The target is an AraC-type DNA-binding domain-containing protein from Eubacteriales.

Target sequence: MIEKTIGRMPAPGEAVTSGTGRKNSAGTYIVRKAVKYIQENYRNRLTLAVVAEQLFVSQWHLSKLINWYTGNSFSELLNQVRIEEARKLLKDPKRRVGDIAVEVGFSDSAHFCHVFKRQIGISAGEYRNRVMKGLIDEESEEV

Starting minibinder: SLKEIRELEDEASKKGDKPAAKKYFRMYTEEAQKTPEGRKYFKELEKEGNPNFIEEMAEDFNQ

All structures and binding effects described here are computed, so however plausible, they are predictions and not measurements.

## Variant 1: Ser13 and Tyr28

Swapping the binder's serine 13 to leucine and tyrosine 28 to isoleucine is predicted to impair binding. In the starting design, Ser13 on helix 1 rests against target Trp60, and Tyr28 on helix 2 against target Phe56. The variant cannot be placed reliably, so its contacts are unknown. Losing an aromatic partner for Phe56 may be the cost.

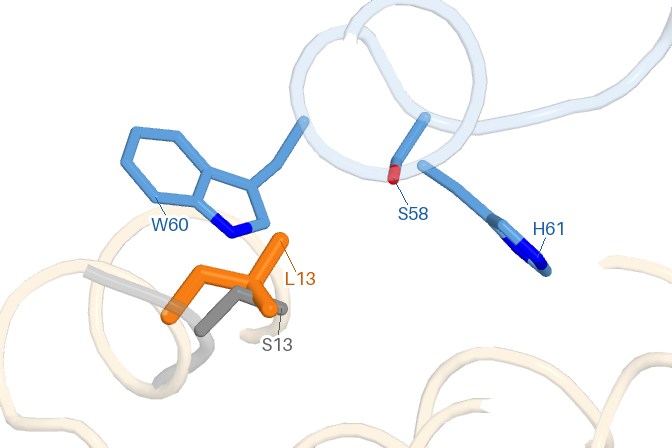
Serine 13 to leucine, overlaid on the earlier pose, with the old side chain gray, the new one orange, and target Ser58, Trp60 and His61 blue. Dashes in these pictures mark polar contacts in a single prediction; the text follows the consensus of the predictions, so the two can differ.

## Variant 2: Arg6 and Asp60

Arginine 6 to glutamine, with aspartate 60 to tyrosine, is also predicted to impair binding. Binder Arg6 lies against target Glu53 and Ser58, while Asp60 on helix 4 hydrogen-bonds to target His61. No dependable pose emerges, but a bulky ring may suit that polar site poorly.

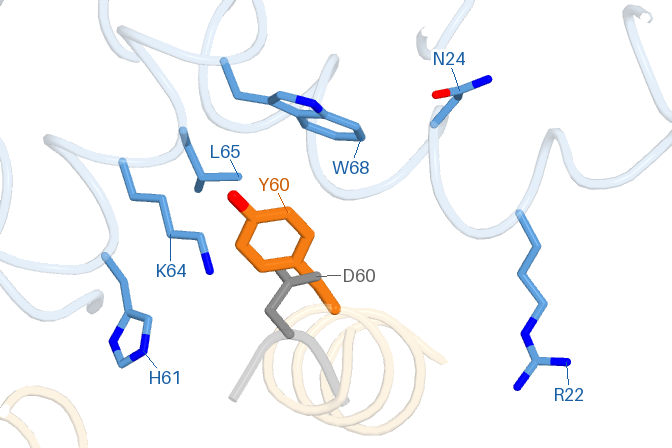
Aspartate 60 to tyrosine, beside target Arg22, Asn24, His61 and Trp68.

## Variant 3: Glu9 and Tyr41

Predicted binding is impaired by swapping glutamate 9 to arginine and tyrosine 41 to serine. Binder Glu9 hydrogen-bonds to target Ser58; Tyr41 on helix 3 covers target Leu55 and Phe56 and bonds to the Leu55 backbone. The new arrangement is uncertain, though serine is probably too small to cover this hydrophobic patch.

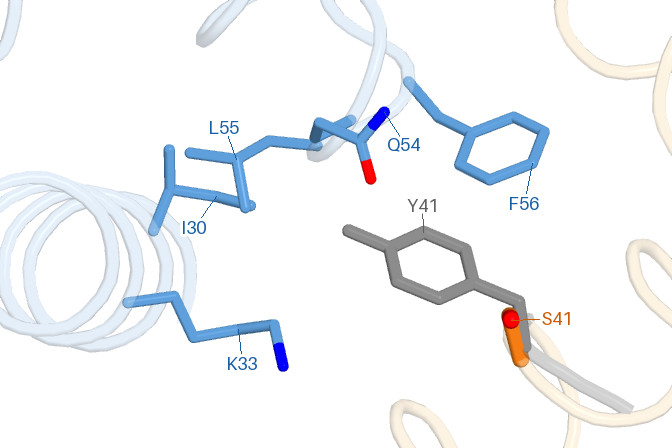
Tyrosine 41 to serine, overlaid on the earlier pose, near target Ile30, Leu55 and Phe56.

## Variant 4: Ala32 and Phe61

Together, alanine 32 to serine and phenylalanine 61 to leucine are predicted to impair binding. Binder Ala32 touches target Phe56, and binder Phe61 meets target His61. Either added polarity or a lost ring could matter, and there is no trustworthy pose to help decide.

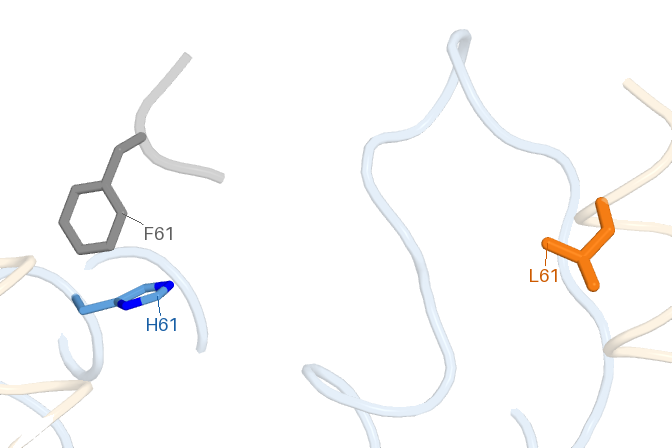
Phenylalanine 61 to leucine, overlaid on the earlier pose, next to target His61.

## Variant 5: Arg6 and Asp60

With arginine 6 to methionine and aspartate 60 to tryptophan, the prediction is again impaired binding. Hydrophobic side chains replace the charged ones that meet target Glu53 and His61. Their placement is unresolved, but this second loss from the same pair suggests that at least one original residue is useful.

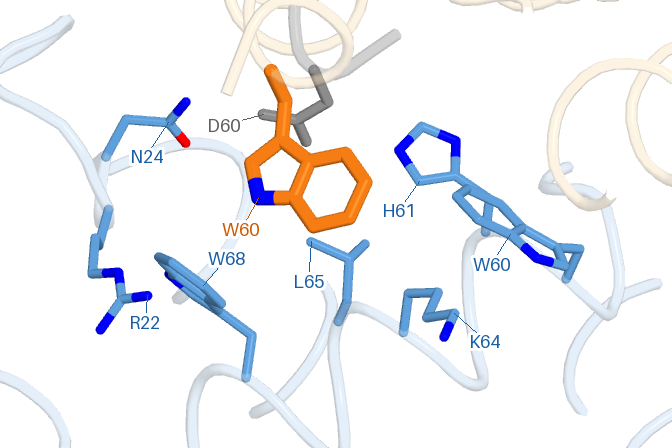
Aspartate 60 to tryptophan, among target Arg22, Asn24, His61 and Trp68.

## Variant 6: Asp10 and Ser13

This variant swaps aspartate 10 to leucine and serine 13 to methionine, and is predicted to impair binding. Binder Ser13 simply touches target Trp60, whereas Asp10 hydrogen-bonds to target Ser58 and the backbone of Gln59 and Trp60. A carboxylate suits the exposed amides at the start of that target helix. Leucine cannot bond to them, which may explain why no clear pose is found.

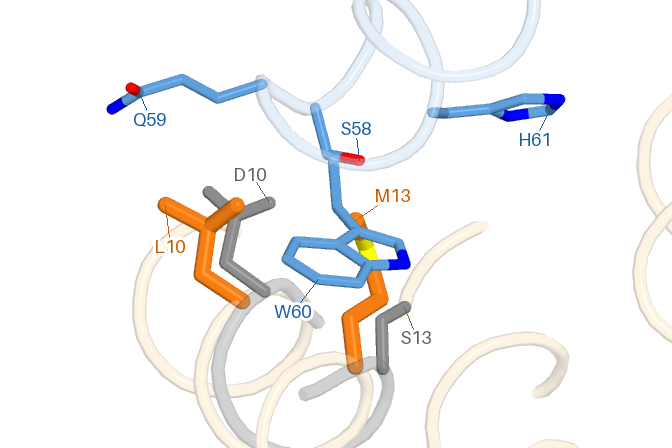
Aspartate 10 to leucine and serine 13 to methionine, overlaid on the earlier pose, by target Ser58, Gln59 and Trp60.

## Variant 7: Arg6 and Asp10

Pairing arginine 6 to lysine with aspartate 10 to leucine is likewise predicted to impair binding. Lysine keeps the positive charge that sits near target Glu53, but leucine again removes the acceptor for target Ser58 and the adjoining backbone. Suspicion falls on the leucine, although the pose is uncertain and that swap is not isolated.

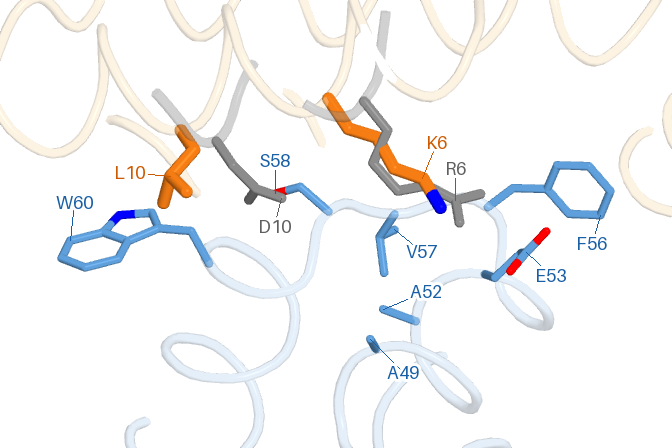
Arginine 6 to lysine and aspartate 10 to leucine, with target Glu53, Ser58 and Trp60.

## Variant 8: Phe42 and Glu56

Phenylalanine 42 to tyrosine plus glutamate 56 to arginine is predicted to impair binding, leaving the starting design as the current lead. Binder Phe42 contacts target Phe56, and binder Glu56 lies against target Asn24. Without a reliable pose, a poorly accommodated hydroxyl and the charge reversal both remain possible causes.

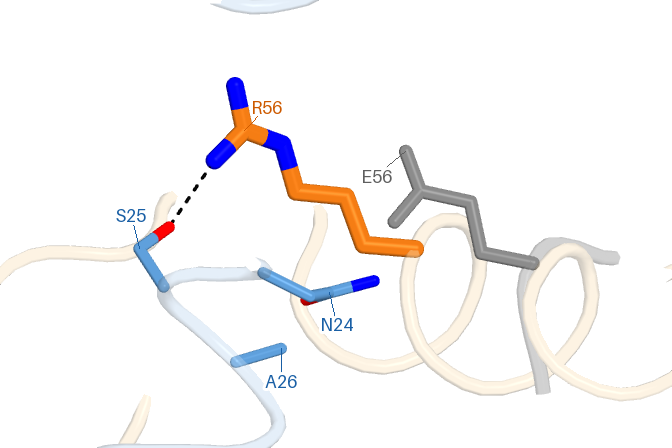
Glutamate 56 to arginine, near target Asn24, Ser25 and Ala26.

## Variant 9: Tyr41 and Phe61

Swapping tyrosine 41 to phenylalanine and phenylalanine 61 to tyrosine is predicted to improve binding greatly, and this becomes the current lead. Binder Phe41 gives up the backbone hydrogen bond but keeps target Leu55 and Phe56 and adds Tyr29. Binder Tyr61 reaches target Trp60 as well as His61.

Elsewhere, binder Glu44 gains a hydrogen bond to target Tyr29, while helix 1 loses some contact with target Ser58 and Trp60. Broader aromatic packing seems to outweigh the losses, though neither swap can be credited alone.

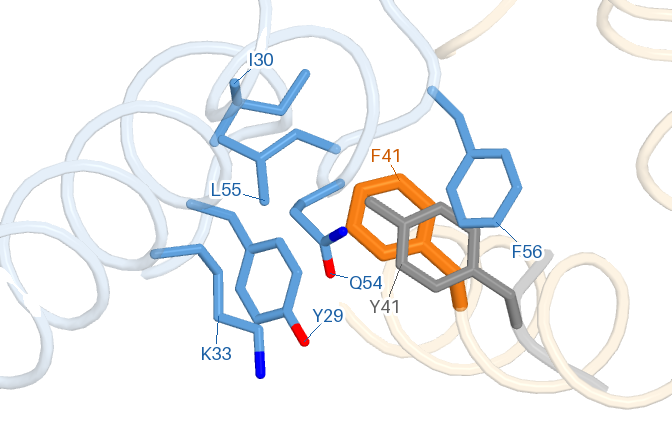
Tyrosine 41 to phenylalanine, among target Tyr29, Ile30, Leu55 and Phe56.

## Variant 10: Glu56 and Tyr61

Glutamate 56 to alanine with tyrosine 61 to arginine is predicted to impair binding severely. In the current lead, binder Glu56 only grazes target Ala26, while Tyr61 lies against target Trp60 and His61. Losing the ring is a plausible cause, but the variant has no settled pose to check.

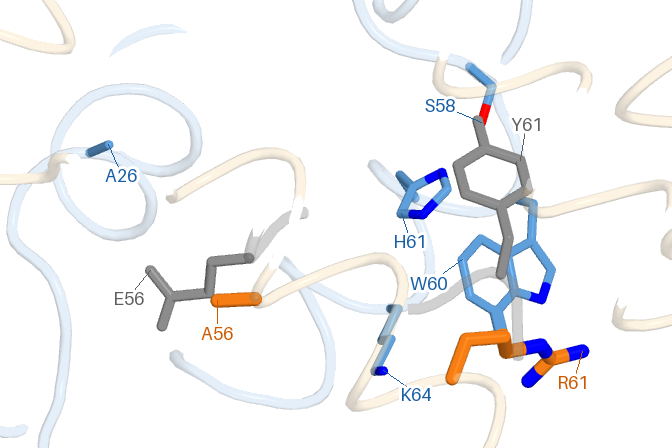
Glutamate 56 to alanine and tyrosine 61 to arginine, with target Ala26, Trp60 and His61.

## Variant 11: Glu44 and Asn50

Glutamate 44 to glutamine and asparagine 50 to serine are predicted to improve binding, and both carry forward. Binder Gln44 only brushes target Tyr29, where glutamate made a hydrogen bond. In the binder's loop, Ser50 settles against target Ala26, whereas Asn50 had no consistent partner. The smaller residue may let the loop fit better. Binder Glu9 also regains its bond to target Ser58, though Met57 leaves target Ile30.

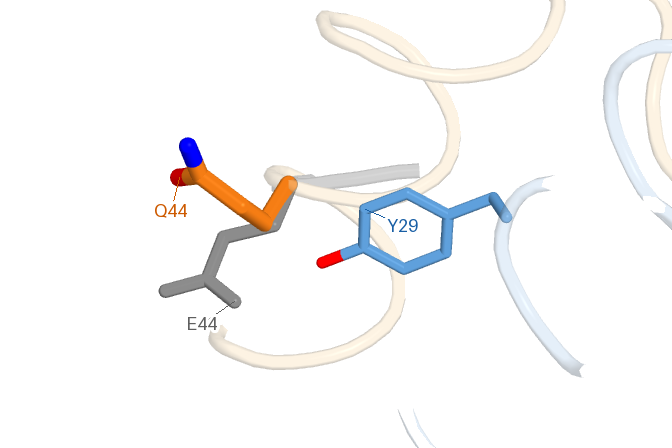
Glutamate 44 to glutamine beside target Tyr29, with the old binder overlaid on the new pose.

## Variant 12: Asp60 and Tyr61

For aspartate 60 to alanine with tyrosine 61 to lysine, the prediction is sharply impaired binding. In the current lead, binder Asp60 hydrogen-bonds to target Asn24 and His61 and touches Trp68. Binder Tyr61 also bonds to target His61 and leans on Trp60. The variant cannot be positioned with confidence, plausibly because it sheds both a polar anchor and an aromatic contact.

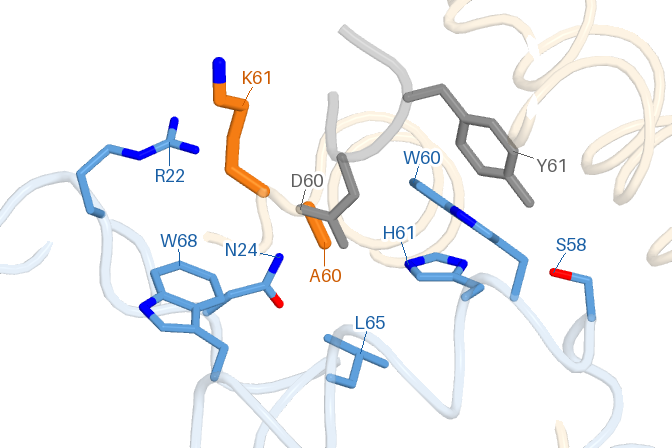
Aspartate 60 to alanine and tyrosine 61 to lysine, by target Asn24, Trp60, His61 and Trp68.

## Variant 13: Tyr28 and Glu56

Swapping tyrosine 28 to tryptophan and glutamate 56 to threonine is predicted to impair binding greatly. Binder Glu56 now hydrogen-bonds to the backbone of target Ser25 and Ala26, at the start of another helix. Threonine may be too short to do so, and tryptophan may crowd target Phe56 where tyrosine fits. Both ideas are inferences, since the new pose is unreliable.

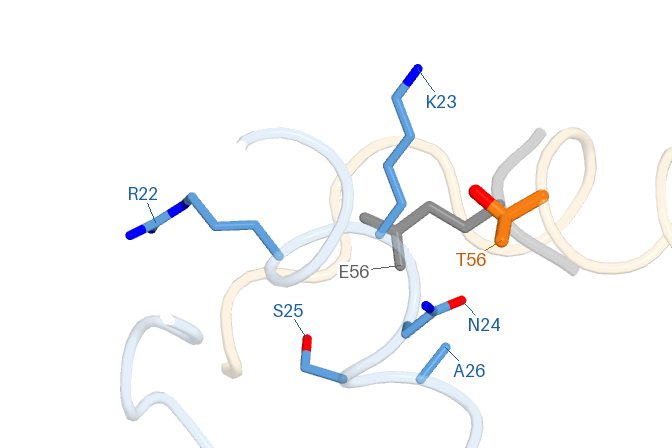
Glutamate 56 to threonine, facing target Asn24, Ser25 and Ala26.

## Variant 14: Ser13 and Phe53

Serine 13 to alanine, combined with phenylalanine 53 to tryptophan, is predicted to improve binding, and both swaps join the current lead. Binder Ala13 restores the contact with target Trp60 that serine had lost, and a methyl group suits an indole face. Binder Trp53, like the phenylalanine, only skims target Ala26, so contacts do not explain any contribution it makes. Meanwhile binder Tyr28 reaches target Val57, and binder Tyr61 switches its hydrogen bond from target His61 to Ser58.

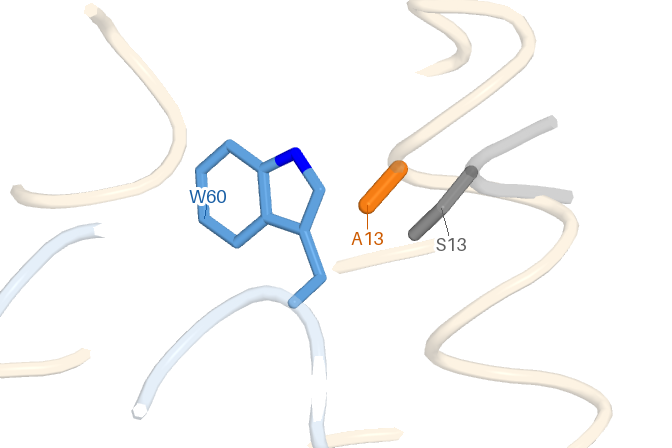
Serine 13 to alanine, next to target Trp60.

## Variant 15: Asp10 and Glu37

Aspartate 10 to glutamate and glutamate 37 to alanine leave predicted binding about the same, and are not kept. Binder Glu10 still bonds to the backbone of target Gln59 and Trp60, though it now only touches Ser58, so either acid seems able to cap this helix. Binder position 37 hardly reaches target Phe56 before or after.

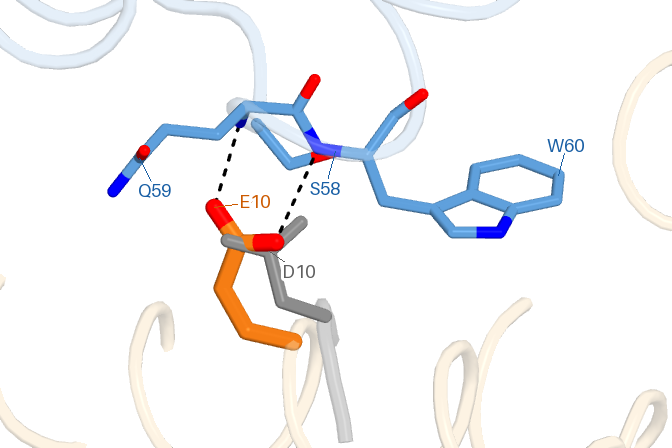
Aspartate 10 to glutamate, with target Ser58, Gln59 and Trp60.

## Variant 16: Glu9 and Gln63

After glutamate 9 to serine and glutamine 63 to methionine, predicted binding is essentially unchanged, so the current lead stands. Binder Ser9 loses the hydrogen bond to target Ser58, while the terminal Met63 keeps target Trp68 and adds Thr20. These effects may be small, or may cancel.

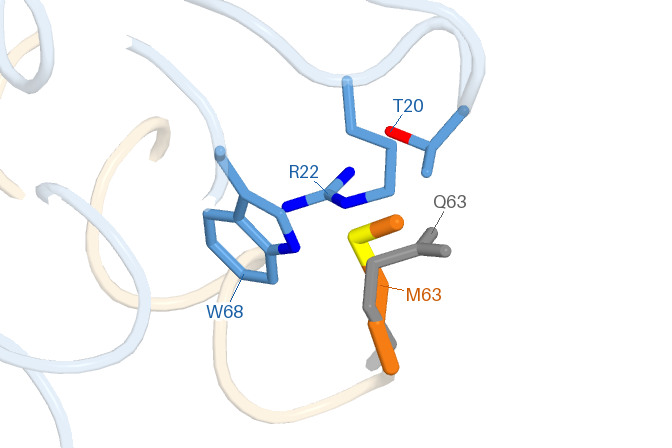
Glutamine 63 to methionine, near target Thr20, Arg22 and Trp68.

## Variant 17: Ala13 and Tyr28

Alanine 13 to leucine with tyrosine 28 to phenylalanine is predicted to make little difference to binding, and is not carried forward. Binder Leu13 still meets target Trp60, and Phe28 keeps target Phe56 while losing Val57. Since leucine is tolerated here, the isoleucine at 28 looks the likelier problem in the first variant, although the surrounding design has changed.

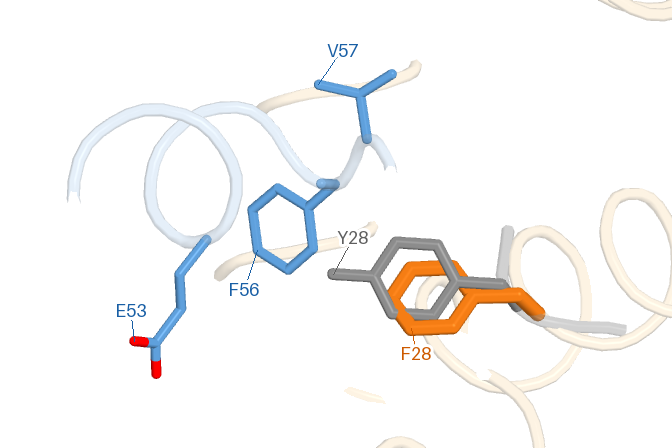
Tyrosine 28 to phenylalanine, beside target Glu53, Phe56 and Val57.

## Variant 18: Phe41 and Leu45

Swapping phenylalanine 41 to tryptophan and leucine 45 to methionine is predicted to impair binding. Like the original tyrosine, binder Trp41 hydrogen-bonds to the backbone of target Leu55, but it loses Tyr29 and Ile30. Binder Met45 keeps target Ala26 and Tyr29 and adds Ile30. The backbone bond may be worth less than phenylalanine's fit across the patch, though the methionine could share the blame.

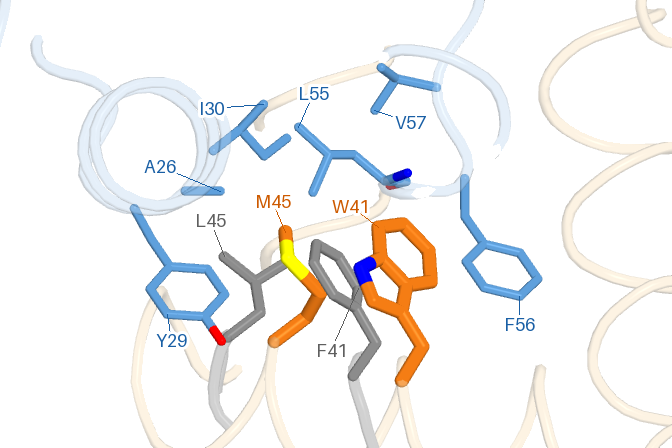
Phenylalanine 41 to tryptophan and leucine 45 to methionine, among target Ala26, Tyr29, Ile30, Leu55 and Phe56.

## The resulting design

The best design overall is variant 14, which has a confidently modelled interface and is predicted to bind far better than the start. It carries tyrosine 41 to phenylalanine, phenylalanine 61 to tyrosine, glutamate 44 to glutamine, asparagine 50 to serine, serine 13 to alanine and phenylalanine 53 to tryptophan.

Final sequence: SLKEIRELEDEAAKKGDKPAAKKYFRMYTEEAQKTPEGRKFFKQLEKEGSPNWIEEMAEDYNQ

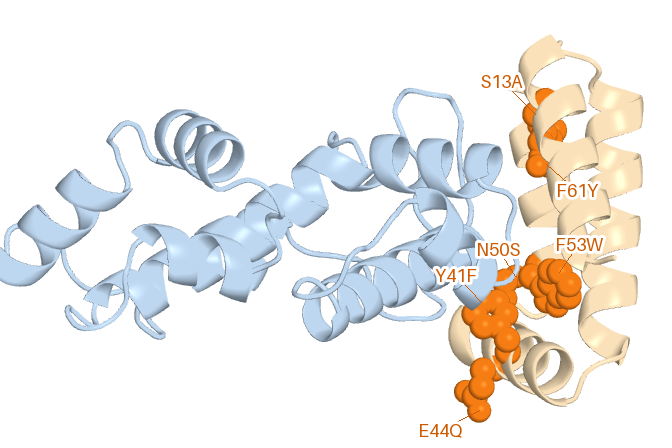
The final complex, with the target pale blue, the binder pale orange and the side chains that differ from the start as orange spheres.

## What this target wants

Because the swaps come in pairs, single-position preferences are inferred. The predictions favor hydrophobic cover for target Phe56, supplied by binder Tyr28, Ala32, Phe41 and Phe42, with Phe41 and Leu45 extending it to target Tyr29. They also favor tyrosine at binder position 61, against target Trp60 and His61.

Around this packing, the predictions favor acids on the binder: aspartate or glutamate at 10 and glutamate at 56 to cap two target helices, and aspartate at 60, which in the final model bonds to target Asn24 and His61 and forms a salt bridge with Arg22. Small residues at binder positions 13 and 50 accompany gains, while 9, 37 and 63 tolerate some change.

The predictions argue against replacing the acids at 10, 56 or 60 with nonacidic residues, putting leucine or a basic residue at 61, and trading the six-membered rings at 28 and 41 for smaller side chains or tryptophan.